Changing a nanobody's interface with a response regulator

The starting design is a nanobody (VHH) directed at a response regulator from Gammaproteobacteria, possibly a single domain of it. Every structure and every effect on binding described here comes from computation, not experiment.

Target: MSKLLFIDDDAFILRAYQRMLRGTAYQGFYLQQPEQLWQQAYLDSVQIALVDQQMPRISGTELLLQLQHDYPAIQRVLISGDLQLALSQQATVLTLHASLTKPCSKVALLDCLQRLSGGLIANT

Starting nanobody: QVQLVESGGGLVRTGGSLRLSCAASGSIGSRSGWKWYRQAPGLQREWIATIISDDFISYASSVEGRFTGSRENEETVYLYLNNLEPEDTAVYYCEVFDFDTAEAYWGQGTQVTVSS

Predicted structure:
């Protein structure tokens, strides 16, 4: 079962992701307060993190850069209402495994997750 | 090249308090994240606190309510250790992560010893 972490300061958006995953084989974790990331015991088992770009006090690309440093095995997905702007602002050393535009459709989300989860399982 | 220096450790009795500081001796990017860790002999390093800004601070459950982090400026953070117990005995380390370069820097550690 693939374990996912969604980080977004907007509770309505987190609930929308939760509804999109209903009936799927994915287990979602939802973090509204990004400062609480390091308290989460599930980080040792999360396979994919999906992080919103625009949050107070820390950007999604900054948080993903910290995740790349602390948990390099977690696949990193950036979600933004303006992906072109967000990608132009990221540090060149940040490696993203995927990106998604807000508003994110269920089809776009599941296609992305399937590509990343299939890659994890297929050759090891 | 950035170097971090922790200070403020020492020997205190149970129930005592200390203030640890971590100071950078070089240029840090305009955006940085700071963490405190501790390591007791024979144990793995334990995350204690993350300090990004005055409004972005978090603590491990083992120290929440007793320890308080603060950011003095862009080059210095503090960790206030209150109501210390013998199990808080450890070497305390700080780390800074520069969001512009993705470089991490560690200090040498400062020893905290809590006697009964």
């Amino acid at each position: 079962m693939s374990k996912l972490l969604f980080i977004d300061d907007d509770a309505f958006i987190l609930r929308a992701y939760q509804r999109m995953l209903r009936g799927t084989a994915y287990q979602g974790f939802y973090l509204q307060q990004p400062e609480q990331l390091w308290q989460q015991a599930y980080l040792d088992s999360v396979q994919i993190a999906l992080v919103d770009q625009q949050m107070p006090r820390i950007s999604g690309t900054e948080l993903l850069l910290q995740l790349q440093h602390d948990y390099p095995a977690i696949q990193r997905v950036l979600i933004s209402g303006d992906l072109q702007l967000a990608l132009s602002q990221q540090a060149t050393v940040l490696t993203l495994h995927a990106s998604l535009t807000k508003p994110c459709s269920k089809v776009a989300l599941l296609d992305c997750l399937q590509r990343l989860s299939g890659g994890l399982i297929a050759n090891t | 090249q950035v170097q971090l220096v922790e200070s403020g450790g020492g020997l205190v009795r149970t129930g005592g308090s200390l203030r640890l500081s971590c100071a950078a001796s070089g240029s840090i990017g305009s955006r940085s994240g700071w963490k405190w860790y501790r390591q007791a002999p024979g144990l793995q390093r334990e995350w204690i606190a993350t300090i990004i800004s005055d409004d972005f601070i978090s603590y491990a459950s083992s120290v929440e309510g007793r320890f308080t982090g603060s950011r003095e400026n862009e080059e210095t953070v503090y960790l206030y250790l209150n109501n210390l117990e013998p199990e808080d005995t450890a070497v305390y380390y700080c780390e800074v992560f520069d969001f512009d370069t993705a470089e991490a820097y560690w200090g040498q550690g400062t020893q905290v010893t809590v006697s009964s």

Numbering runs sequentially along each chain, without an antibody scheme. The nanobody sits against helical target residues around W38 and from E62 to D70, and against loop residues including R57, I58 and V93. CDR2 and framework W47 cover the area around target W38, CDR3 lies against target E62 to H69, and CDR1 supplies salt bridges. Mutations always refer to the nanobody. Each mutant is made from, and compared with, the best design so far, called the incumbent.

In CDR2, the backbone of D55 hydrogen-bonds to target R57, while E95 in CDR3 hydrogen-bonds to target H69 and sits near the like charge of target D70. Is D55E/E95H bad news for predicted binding?

Result: Yes, very bad news. The mutant cannot be placed reliably on the target. Lengthening one acid and replacing the other may upset closely fitted polar contacts, though either could be responsible.

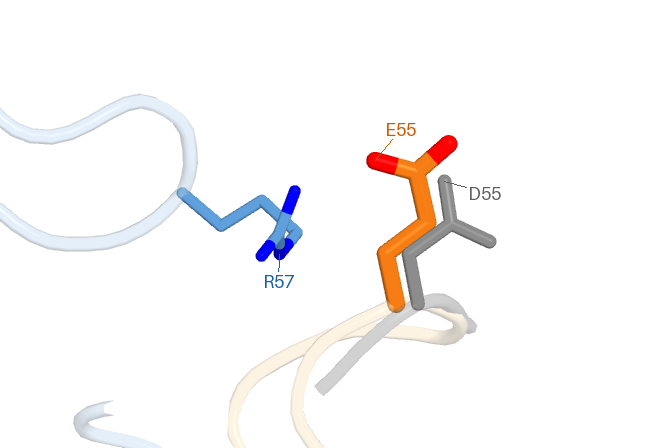
D55E beside target R57, with the old side chain gray, the new one orange and target residues blue. Dashes in these pictures mark polar contacts in a single prediction; the discussion ignores those that don't recur across predictions.

K35 in CDR1 lies against target W38 and forms a salt bridge with target D70. F97 in CDR3 rests on target L65, Q66 and H69. Is modelled binding stronger or weaker with K35F/F97I?

Result: Much weaker, with no trustworthy binding arrangement. Phenylalanine cannot form the salt bridge, and isoleucine offers less surface than an aromatic ring, so both are plausible causes.

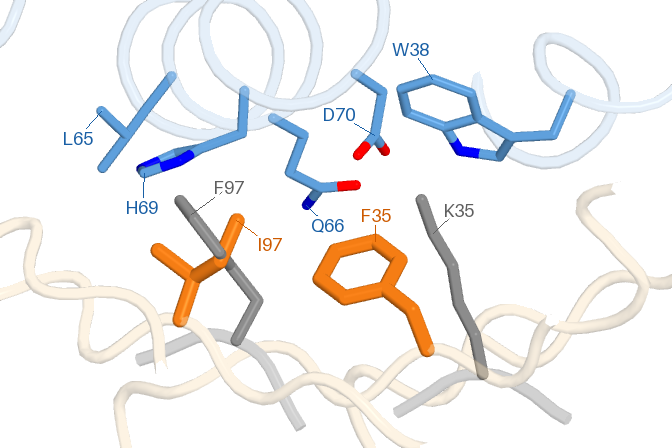
K35F/F97I with target W38, L65, Q66, H69 and D70.

S53 in CDR2 only grazes target R57, as D100 in CDR3 does target A91. How does S53D/D100P rate for predicted binding?

Result: Harmful, most likely. D53 and D55 both gain salt bridges to target R57, A104 meets target H69, and P100 stays marginal. However, the D55 backbone and E95 lose their hydrogen bonds, and F56 leaves target W38. The new charge pairs apparently fail to repay the disturbance.

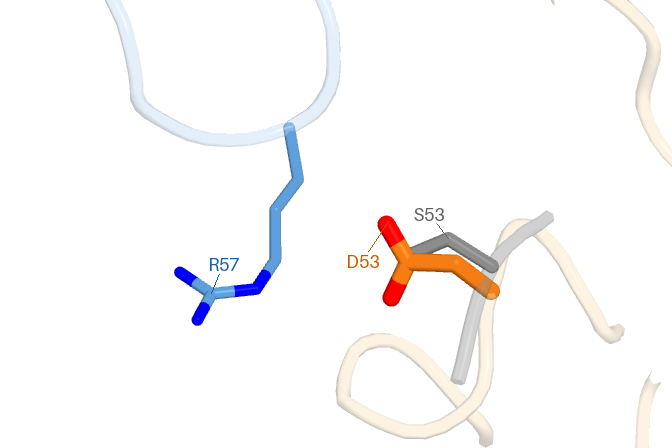
S53D beside target R57.

In CDR2, D55 lies against target R57, and S58 hydrogen-bonds to the backbone of target E35. Does D55R/S58D spell trouble for computed binding?

Result: Yes, serious trouble, and the nanobody's position becomes uncertain. Each mutation puts a charge near a like charge on the target, so repulsion is a reasonable guess.

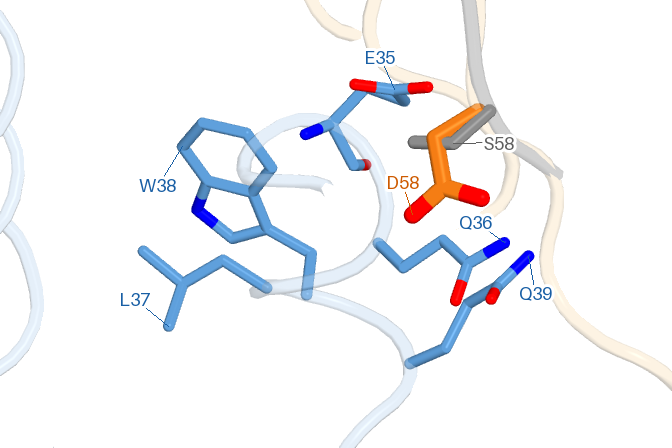
S58D laid onto the earlier design's pose, near target E35, W38 and Q39.

Neither G33 in CDR1 nor I57 in CDR2 keeps a steady contact with the target. Which word fits the predicted binding of G33R/I57R, stronger or weaker?

Result: Stronger, and this mutant becomes the incumbent. R33 lies along target Q66, hydrogen-bonds to it and forms a salt bridge with target D70. The nanobody's new R57 merely brushes target E35, while D55 and F56 lose their packing against target R57. The reach and charge of R33 probably explain the gain, although it is not tested alone.

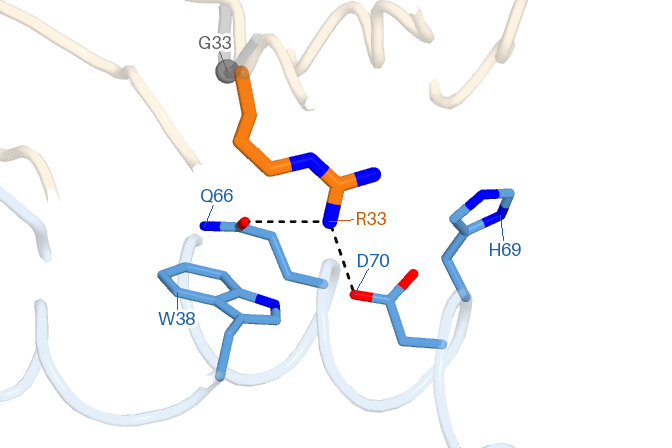
G33R with target W38, Q66, H69 and D70.

F56 in CDR2 nestles among target P34, E35, W38 and I58. How would you rate F56H for modelled binding?

Result: Very harmful, most likely, with no dependable fit to the target. Histidine is smaller and more polar, and probably suits this largely nonpolar patch poorly.

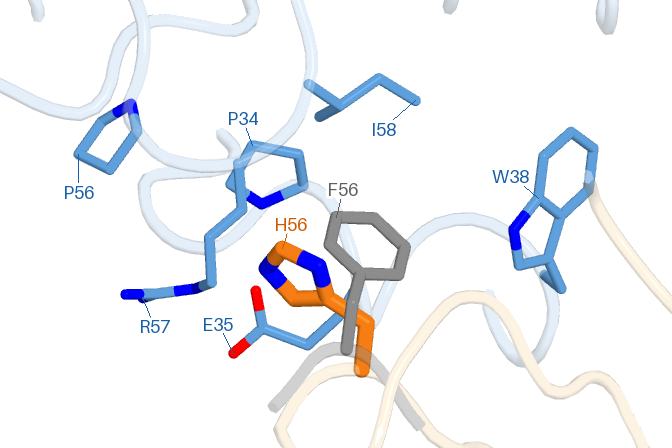
F56H among target P34, E35, W38, R57 and I58.

F56 occupies that same patch, while F97 in CDR3 now contacts target L65 and H69. Is F56Y/F97A bad news for expected binding?

Result: Yes, very much so. No convincing complex emerges. The added hydroxyl may be hard to accommodate, and alanine removes a whole ring, but their effects cannot be separated.

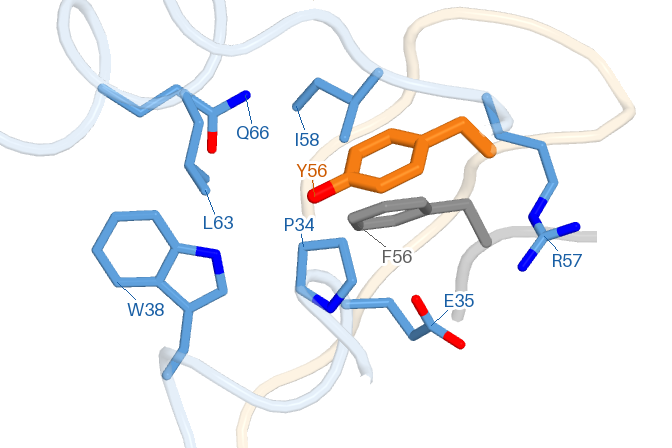
F56Y among target P34, E35, W38, R57 and I58.

In CDR1, R31 hydrogen-bonds to the backbone of target R57 and pairs with target E62, while R33 engages target Q66 and D70. Does R31P/R33L give stronger or weaker predicted binding?

Result: Far weaker, with the placement unresolved. Neither new side chain can make salt bridges or hydrogen bonds, and proline may also distort the loop.

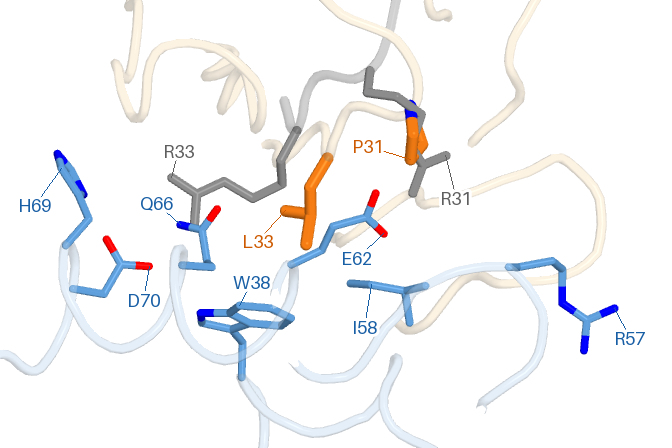
R31P/R33L with target R57, E62, Q66 and D70.

K35 still contacts target W38 and pairs with target D70. What rating does K35Y deserve for computed binding?

Result: Very harmful, most likely, and no reliable pose is found. This single mutation shows that the position matters. As with the earlier phenylalanine, a bulky neutral ring probably cannot stand in for a slender, positive side chain.

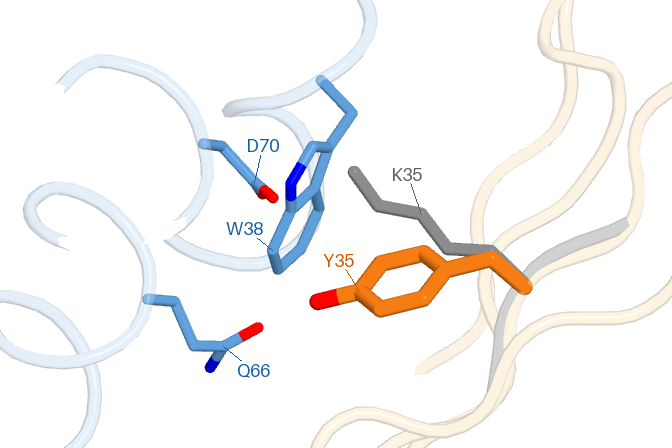
K35Y laid onto the earlier design's pose, near target W38, Q66 and D70.

In CDR2, D55 and Y59 use their backbones to hydrogen-bond to target R57 and Q39, respectively. Is D55N/Y59G bad for predicted binding?

Result: Yes, very bad, with no credible docked position. Backbone bonds could in principle survive both mutations, so the contacts alone do not explain this. Lost negative charge or a looser backbone may contribute.

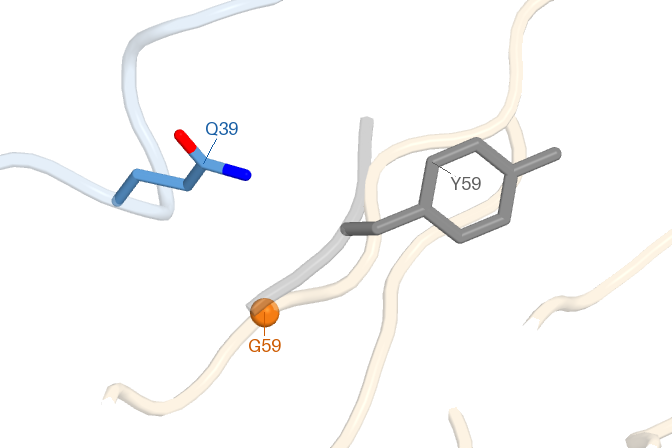
Y59G beside target Q39.

R31 and R33 hold their salt bridges to target E62 and D70. Is R31I/R33V expected to bind more strongly or more weakly?

Result: Much more weakly, and its orientation cannot be trusted. A large loss now appears without proline, suggesting that the target's acids need charged partners here.

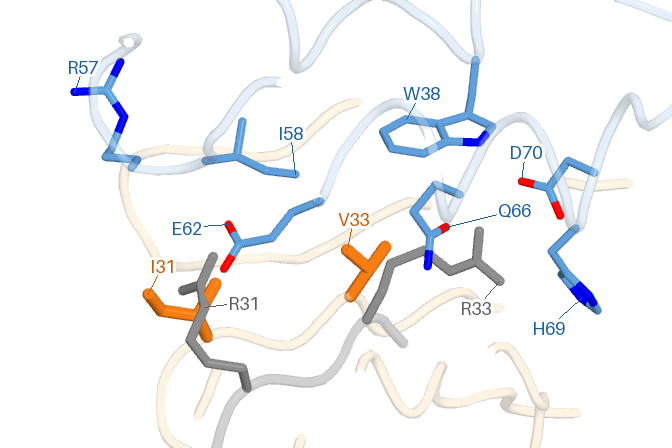
R31I/R33V with target R57, E62, Q66 and D70.

G29 in CDR1 has no lasting target contact. S58 in CDR2 hydrogen-bonds to the backbone of target E35 and touches target Q39. How does G29S/S58A rate for modelled binding?

Result: Harmful, most likely. S29 makes no steady contact either, and A58 only skims target E35 and Q39. R33 gains contact with target W38, but the missing serine hydroxyl plausibly costs more.

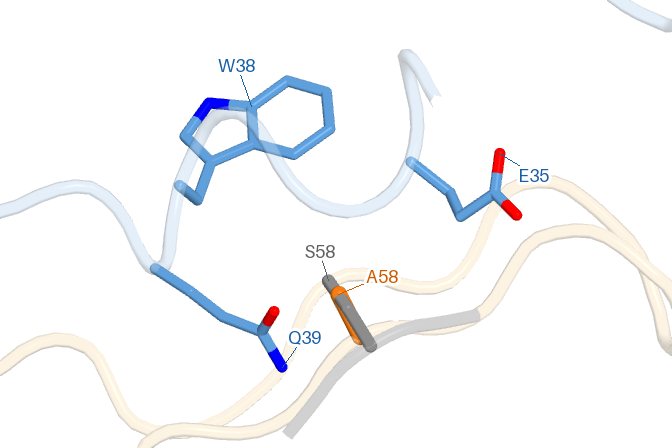
S58A with target E35, W38 and Q39.

W34 in CDR1 makes no consistent contact with the target. Is W34F bad news for predicted binding?

Result: No, it is good news, and the mutation joins the incumbent. F34 also stays off the interface, but neighbouring R33 now lies against target W38. The benefit seems indirect, perhaps from a smaller ring letting the loop settle differently.

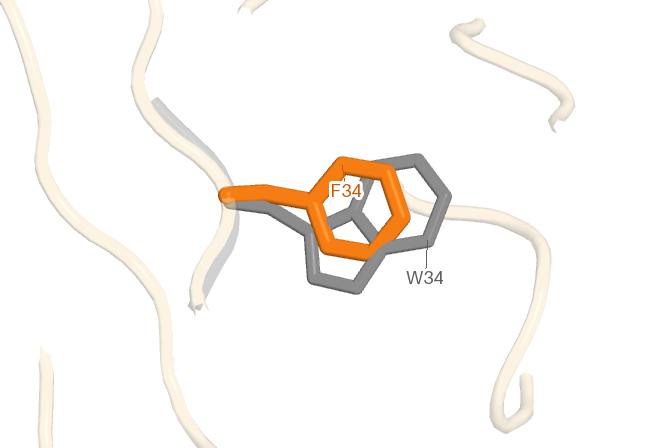
W34F, with no target residue close enough to be drawn.

T50 in CDR2 rests against target W38. Is computed binding stronger or weaker with T50F?

Result: Weaker. F50 still meets target W38, and I52 and F56 gain contacts with target I58 and R57, respectively. Yet R33 loses both target W38 and its salt bridge to target D70, and the D55 backbone bond disappears. The rigid ring may crowd its neighbours.

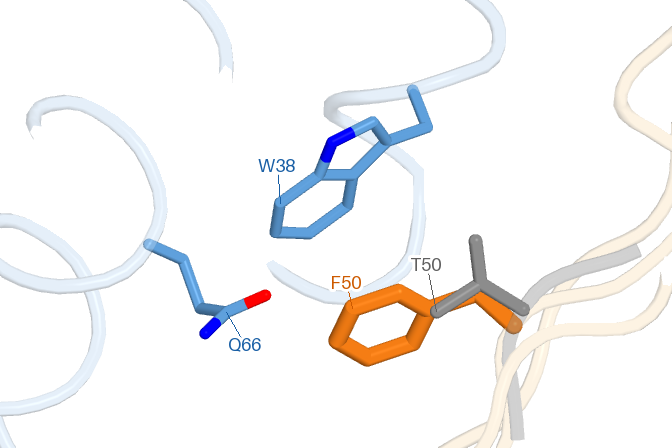
T50F with target W38 and Q66.

T50 touches target W38, whereas D100 in CDR3 has no steady partner. How would you rate T50M/D100E for predicted binding?

Result: Beneficial, most likely, and both mutations are carried forward. M50 reaches target E35 as well as W38, while E100 has no regular contact. R33 leaves target W38 but keeps its salt bridge. Flexible methionine may fill space that phenylalanine crowds, though E100 could also contribute.

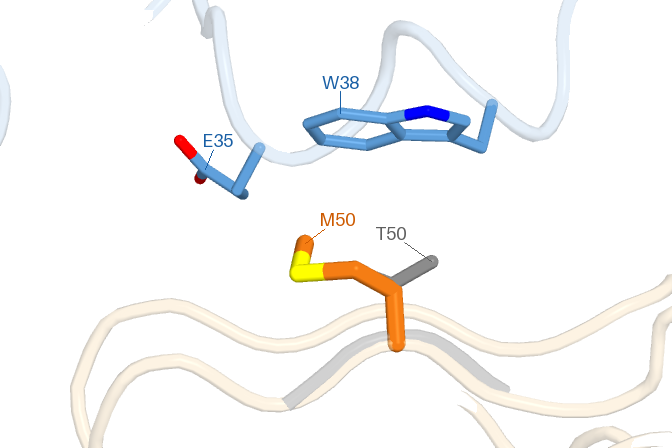
T50M with target E35 and W38.

The backbone of Y59 in CDR2 hydrogen-bonds to target Q39, and E95 in CDR3 bonds to target H69. Does Y59Q/E95Y spell trouble for modelled binding?

Result: Yes, serious trouble. The nanobody shifts, with the Q59 backbone bonding to target Q36 and Y95 to target D70. R33 abandons target Q66 for target E62 and the backbone of target R57, a backbone bond that R31 loses. I52 meets target I58. These substitute contacts apparently fit less well than the originals.

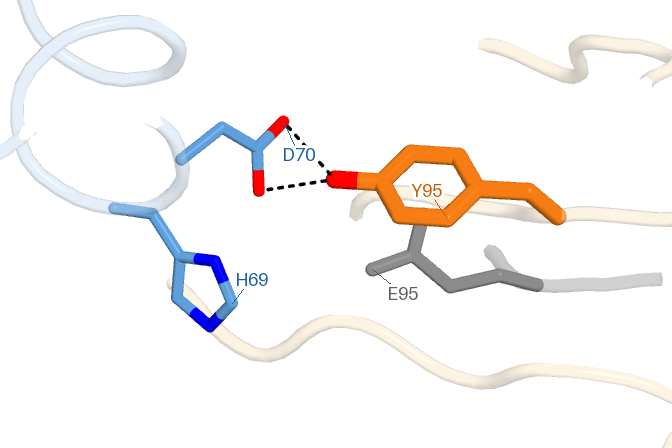
E95Y with target H69 and D70.

The best design overall is G33R/W34F/T50M/I57R/D100E. It is predicted to bind far better than the start, and its interface is modelled with confidence.

Final nanobody: QVQLVESGGGLVRTGGSLRLSCAASGSIGSRSRFKWYRQAPGLQREWIAMIISDDFRSYASSVEGRFTGSRENEETVYLYLNNLEPEDTAVYYCEVFDFETAEAYWGQGTQVTVSS

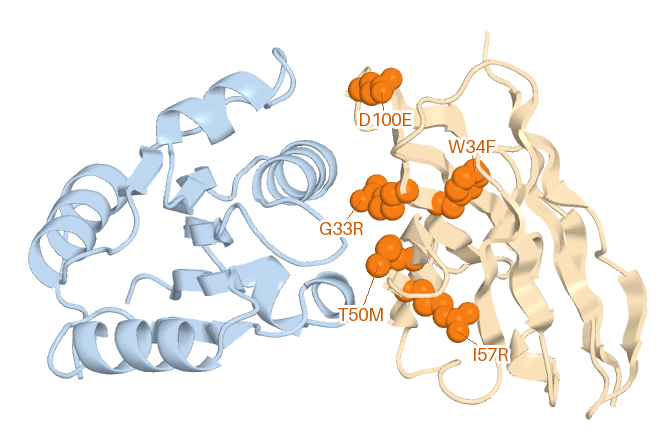
The whole final complex, with the target pale blue, the nanobody pale orange and side chains that differ from the start as orange spheres.

For this target, the predictions favor long, positive side chains in CDR1: R31 facing target E62, and R33 and K35 facing target D70. Around target W38 and its neighbours, they favor nonpolar cover from W47, flexible M50 and F56, with F97 and F99 against the helical stretch from target E62 to H69. Behind the interface, they prefer phenylalanine to tryptophan at nanobody position 34.

The favored design also keeps the hydrogen bonds of D55, S58, Y59 and E95, although these positions were changed only in pairs. The predictions argue against nonpolar replacements for the CDR1 charges, aromatic rings at nanobody positions 35 and 50, a polar ring at 56, and new contacts that come at the expense of the established polar network.